The target is a DUF2325 domain-containing protein from bacteria.

Target sequence: MQISLIGGLDRLQRHYREEAQKLGIELRVYNTAETNLAAKVSHCQAVLLLTGKISHRARREVMKVARAQRIPVSMSHQCGVCAVRDCLNCLQQQGATRS

Starting binder sequence: SNFFNGTDVDAFELYQLLKRTIKEAVKNGASEKDIKILLAIYYFFRGGDEDDPEIARIFKKYYGDKPIGYSEEEIEEMFDKFFKENPEEIKKIQ

All structures and binding effects described here are computed predictions, not measurements.

## Mutant 1: D8T

D8T is predicted to be very helpful compared with the starting binder. In the binder's first strand, D8 lies against target S74, L91 and Q94 and forms a salt bridge with R98. Threonine gives up that bridge but keeps S74 and L91, adds target P72 and V73, and hydrogen-bonds to target Q94. Binder T7 also gains a backbone hydrogen bond with target M75. Threonine favors extended conformations, so it may improve pairing with the target's strand. This mutant becomes the reference, the design on which new mutations are made and judged.

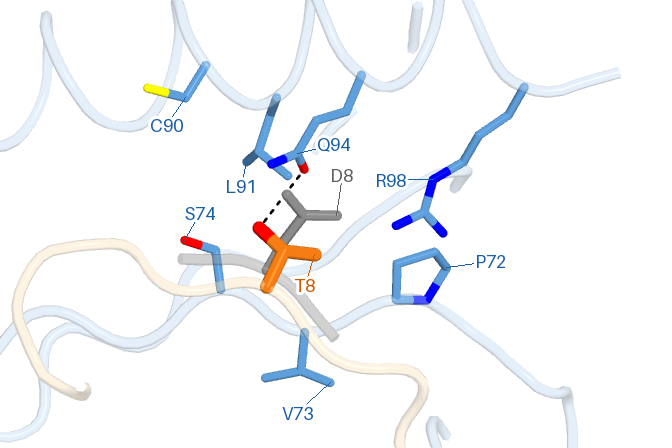
D8T near target S74, L91, Q94 and R98, with the old side chain gray, the new one orange and target residues blue. In every panel, a dashed line is a polar contact in that particular model; the description keeps to bonds found in a majority of the models.

## Mutant 2: V9D/Y43E

V9D/Y43E is predicted to be very harmful. Binder V9 pairs its backbone with target V73, while Y43, in helix 2, only grazes target R60. The mutant cannot be placed reliably, so its contacts are unknown. A charge beside the nonpolar V73 may be costly, but neither mutation is tested alone.

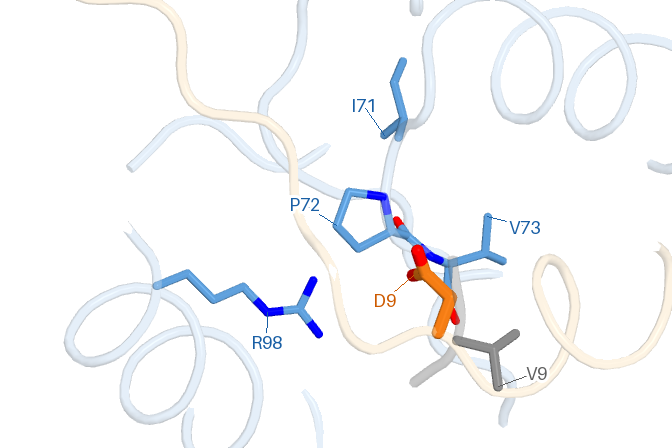
V9D laid onto the reference pose, near target I71, P72, V73 and R98.

## Mutant 3: F3W

The prediction for F3W is very harmful. Both rings at this binder loop position rest on target M75, but with tryptophan the backbone bonds from binder F4 to target H77 and from T7 to M75 disappear. The larger ring probably disturbs the neighboring backbone.

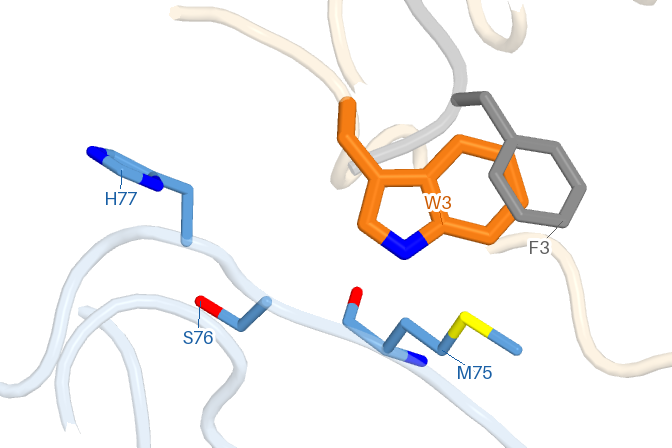
F3W beside target M75, S76 and H77.

## Mutant 4: F4L/D49N

Together, F4L/D49N are predicted to be very harmful. Leucine keeps binder F4's contact with target M75 but loses T51 and the backbone bond to H77. Binder T7's backbone bond and E72's salt bridge to target R59 also go. Loop position 49 moves from no steady contact to brushing target R60, so leucine's shorter reach seems the likelier cause.

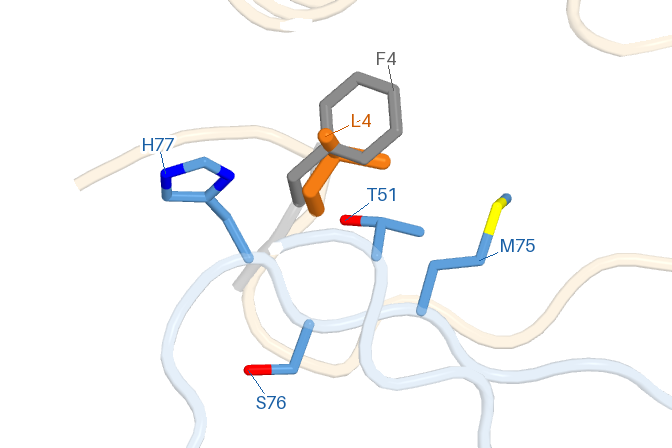
F4L among target T51, M75, S76 and H77.

## Mutant 5: V9L/F44E

V9L/F44E is predicted to do great harm. L9 retains the strand pairing and adds contact with target V73 and M75. In helix 2, E44 trades phenylalanine's backbone bond to target R59 for salt bridges with R59 and R60 and a hydrogen bond to H56. However, binder F3 leaves target M75, and F4 loses T51 and H77. Those losses may outweigh the new charge pairs.

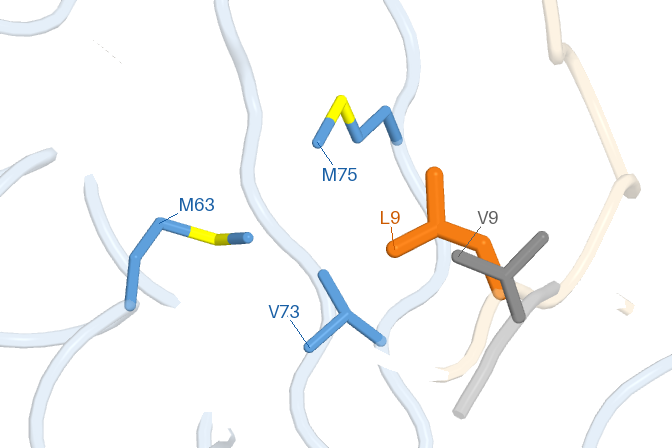
V9L beside target M63, V73 and M75.

## Mutant 6: F12I/Q94E

For F12I/Q94E, the predicted effect is very harmful. Binder F12, in helix 1, lies against target R67 and R70, and the binder's terminal Q94 skims target R98. No dependable placement emerges for the mutant. Losing a flat ring that supports arginine side chains is a plausible but unconfirmed explanation.

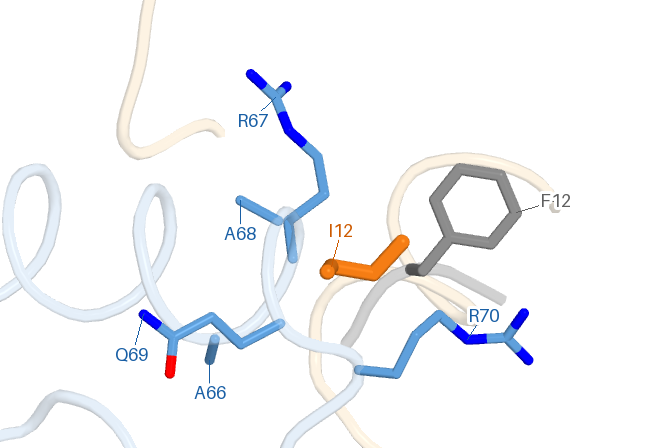
F12I laid onto the reference pose, near target A66, R67 and R70.

## Mutant 7: N5F/Q94W

N5F/Q94W is predicted to be highly harmful. Binder loop position 5 only brushes target M75 and S76 with either side chain. Binder W94 gains contact with target Q94 and a backbone bond to R98, yet binder F3 loses M75 and F4 loses T51 and H77. Gains at the tail apparently cannot compensate for disturbing this loop.

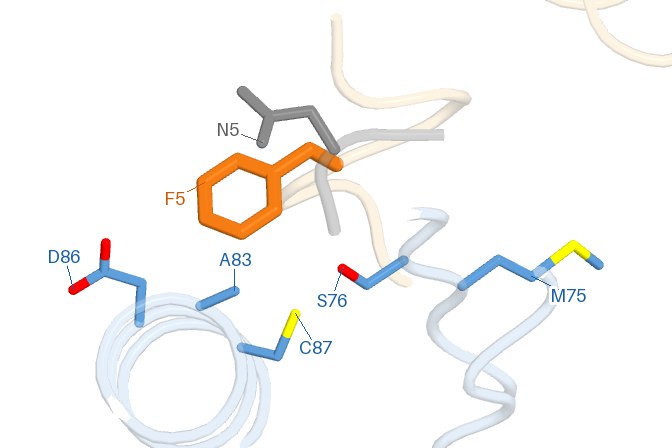
N5F near target M75, S76, D86 and C87.

## Mutant 8: G6L/F45L

A very harmful effect is predicted for G6L/F45L. Binder G6 bonds through its backbone to target S74 and M75. Leucine loses these bonds and merely grazes target C90, while the backbone bonds of binder F4 and T7 also vanish. Position 45, in helix 2, still contacts target M75. This suggests that the strand needs glycine's small size, although F45L may contribute.

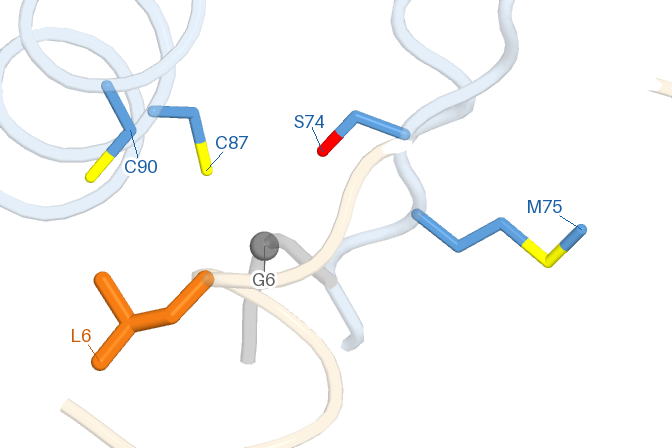
G6L near target S74, M75, C87 and C90.

## Mutant 9: T7H/E13Q

T7H/E13Q is predicted to be harmful, leaving D8T as the reference. H7 loses the strand's backbone bond from that position to target M75, and Q13, in helix 1, loses the salt bridge to target R70. Binder F3 gains a backbone bond with M75 while F4 loses its bond with H77, suggesting that the pairing shifts unfavorably.

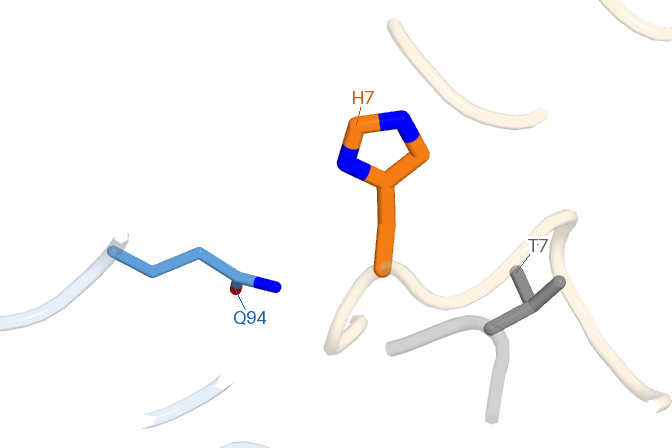
T7H near target Q94.

## Mutant 10: Y15D/G47Q

Y15D/G47Q is predicted to be helpful. In helix 1, D15 keeps tyrosine's contact with target R67 and brings a complementary charge. Loop residue 47 exchanges a backbone bond to R67 for contact with target R60. Binder Y43 and R46 gain backbone bonds to R60, as F45 does to R67. Better engagement of these arginines may explain the gain, though neither mutation can be credited alone. Both join the reference.

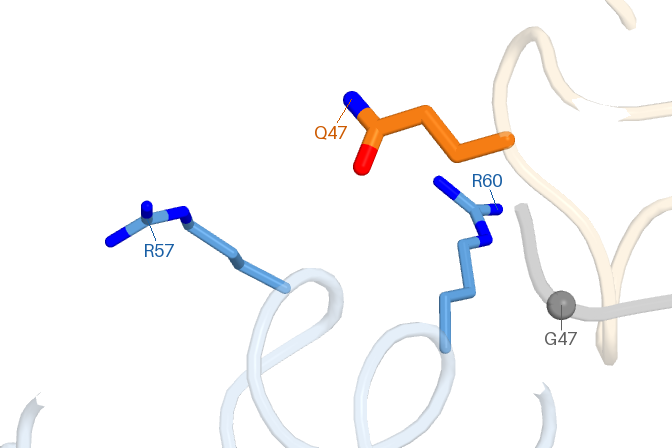
G47Q near target R57 and R60, with the old binder laid onto the new pose.

## Mutant 11: F3Y

F3Y is predicted to be very harmful. Unlike phenylalanine on target M75, tyrosine finds no steady contact, and binder F4 and T7 lose their backbone bonds to the target. Taken with F3W, this suggests a snug nonpolar site that accepts neither a hydroxyl nor a bigger ring.

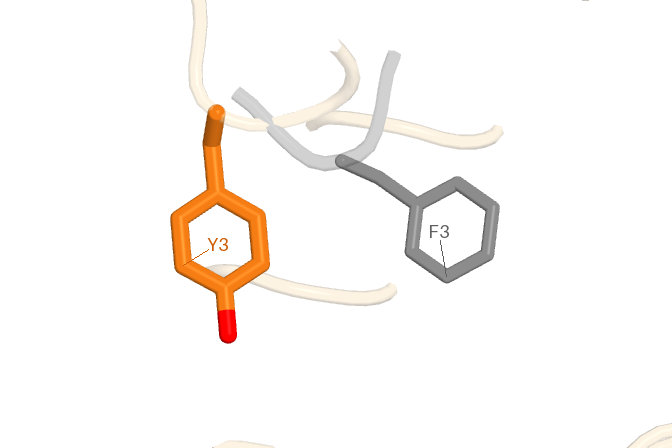
F3Y with the old binder laid onto the new pose and no target residue close enough to draw.

## Mutant 12: F12Y

F12Y is predicted to be harmless, with no clear gain, and is not kept. Tyrosine lies against target R67 and R70 just as phenylalanine does. The ring is preserved, and these polar surroundings probably accommodate the hydroxyl.

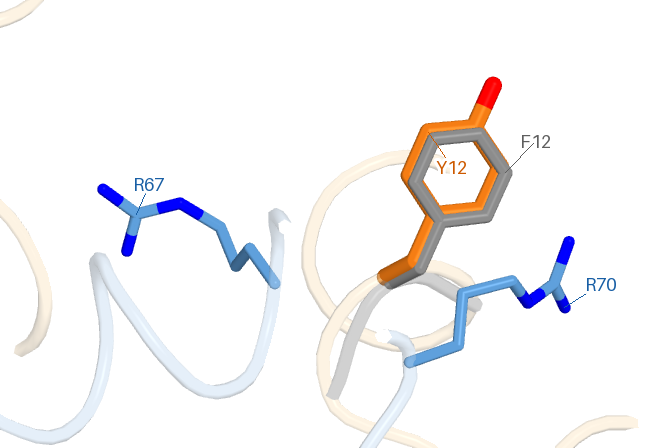
F12Y beside target R67 and R70.

## Mutant 13: E72D/F79I

A helpful effect is predicted for E72D/F79I, and both mutations enter the reference. In helix 4, the shorter D72 keeps glutamate's hydrogen bond to target H56 and salt bridge with R59. Position 79, in the same helix, has no steady target contact before or after. The contacts do not explain the improvement.

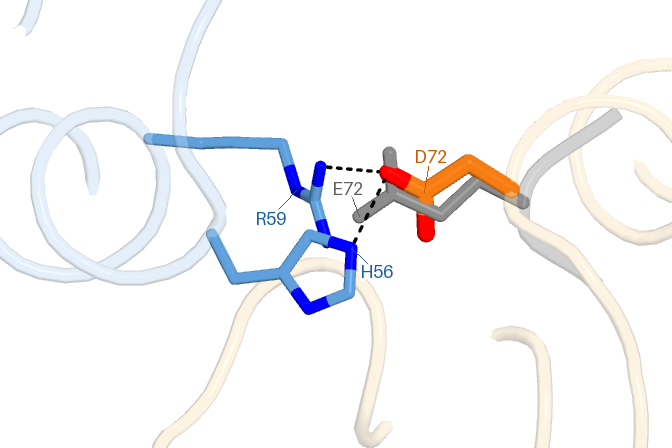
E72D beside target H56 and R59.

## Mutant 14: V9I/E76D

V9I/E76D is predicted to be harmful. I9 keeps its backbone bond and adds packing against target V73, but binder T7 loses its bond to M75. In helix 4, D76 retains the hydrogen bond to target H77 and loses the one to T51. Crowding in the strand, the shorter acid, or both could be responsible.

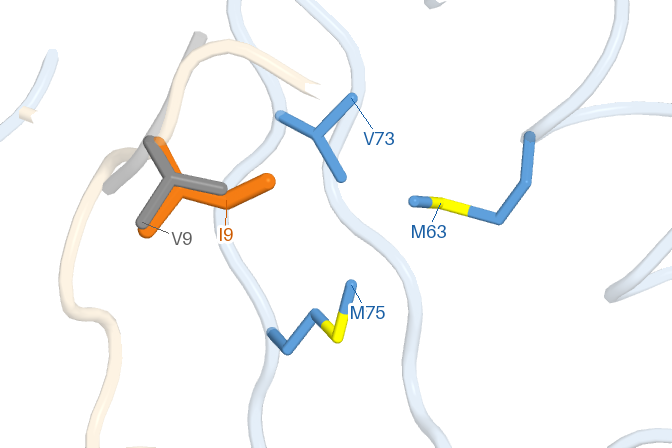
V9I beside target M63, V73 and M75.

## Mutant 15: F4M/Q47T

The prediction for F4M/Q47T is harmless but no better, so the reference stands. M4 preserves contact with target T51 and M75 and the backbone bond to H77, and T47 still meets target R60, although binder T7 loses its bond to M75. Flexible methionine may span a site that branched leucine cannot.

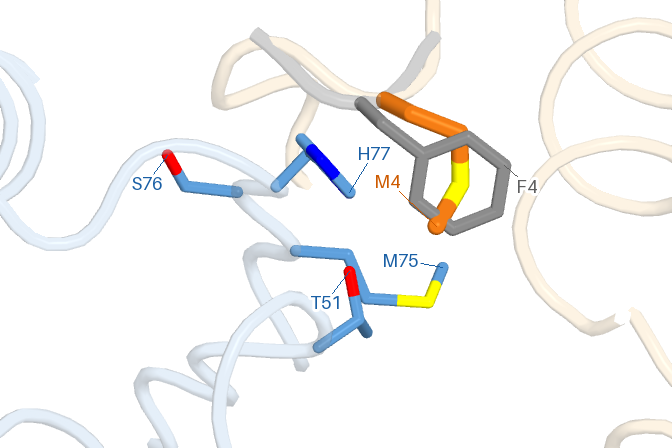
F4M among target T51, M75, S76 and H77.

## Mutant 16: E13R/Q94I

E13R/Q94I is predicted to be harmless, roughly matching the reference, and is not carried forward. R13 replaces a salt bridge to target R70 with a nearby like charge, and binder I94 loses a faint contact with target R98. The bridge therefore seems dispensable, which points toward T7H as the problem in mutant 9.

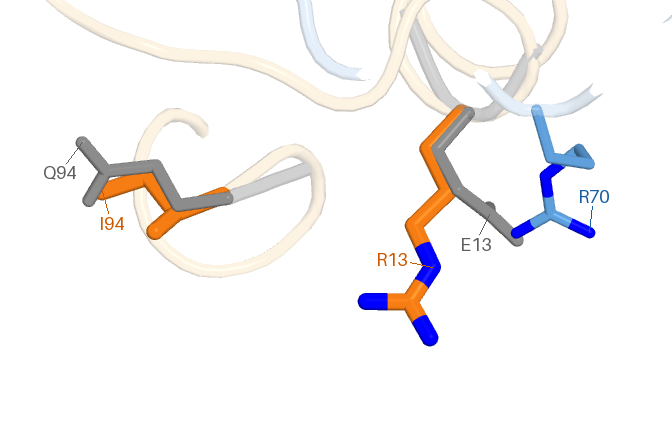
E13R/Q94I, with target R70 drawn.

## The resulting design

The best design is mutant 13, which carries D8T/Y15D/G47Q/E72D/F79I and is predicted to bind far better than the start.

Final binder sequence: SNFFNGTTVDAFELDQLLKRTIKEAVKNGASEKDIKILLAIYYFFRQGDEDDPEIARIFKKYYGDKPIGYSDEEIEEMIDKFFKENPEEIKKIQ

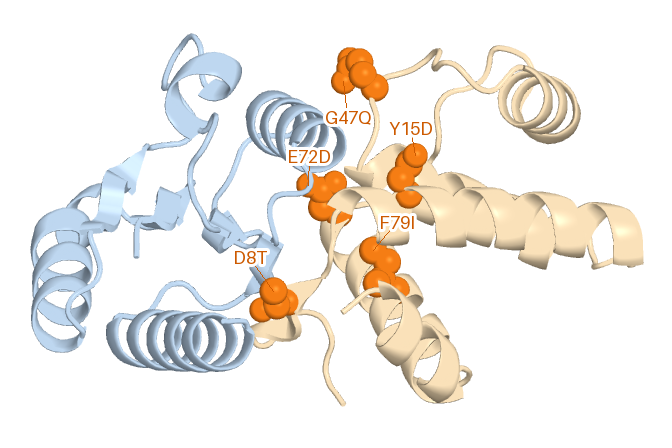
The final complex, with the target pale blue, the binder pale orange and side chains that differ from the start as orange spheres.

## What this target wants

The predictions favor a binder whose residues 3 to 9 hold their backbone against target V73 to H77. That means phenylalanine at 3, phenylalanine or methionine at 4, and threonine rather than aspartate at 8. Paired mutations also support keeping G6, T7 and V9.

Around the target's arginines, they favor an aromatic ring at binder position 12 and the D15/Q47 combination, with F44 and F45 retained. In helix 4, they favor D72, paired with I79, facing target H56 and R59, and E76 reaching target T51 and H77. The charge at binder position 13 appears to matter little.

The changes to avoid are larger or more polar rings at 3, bulk at 6, and probably charge or extra bulk at 9. New contacts elsewhere are not predicted to pay off when binder F3 and F4 lose their hold.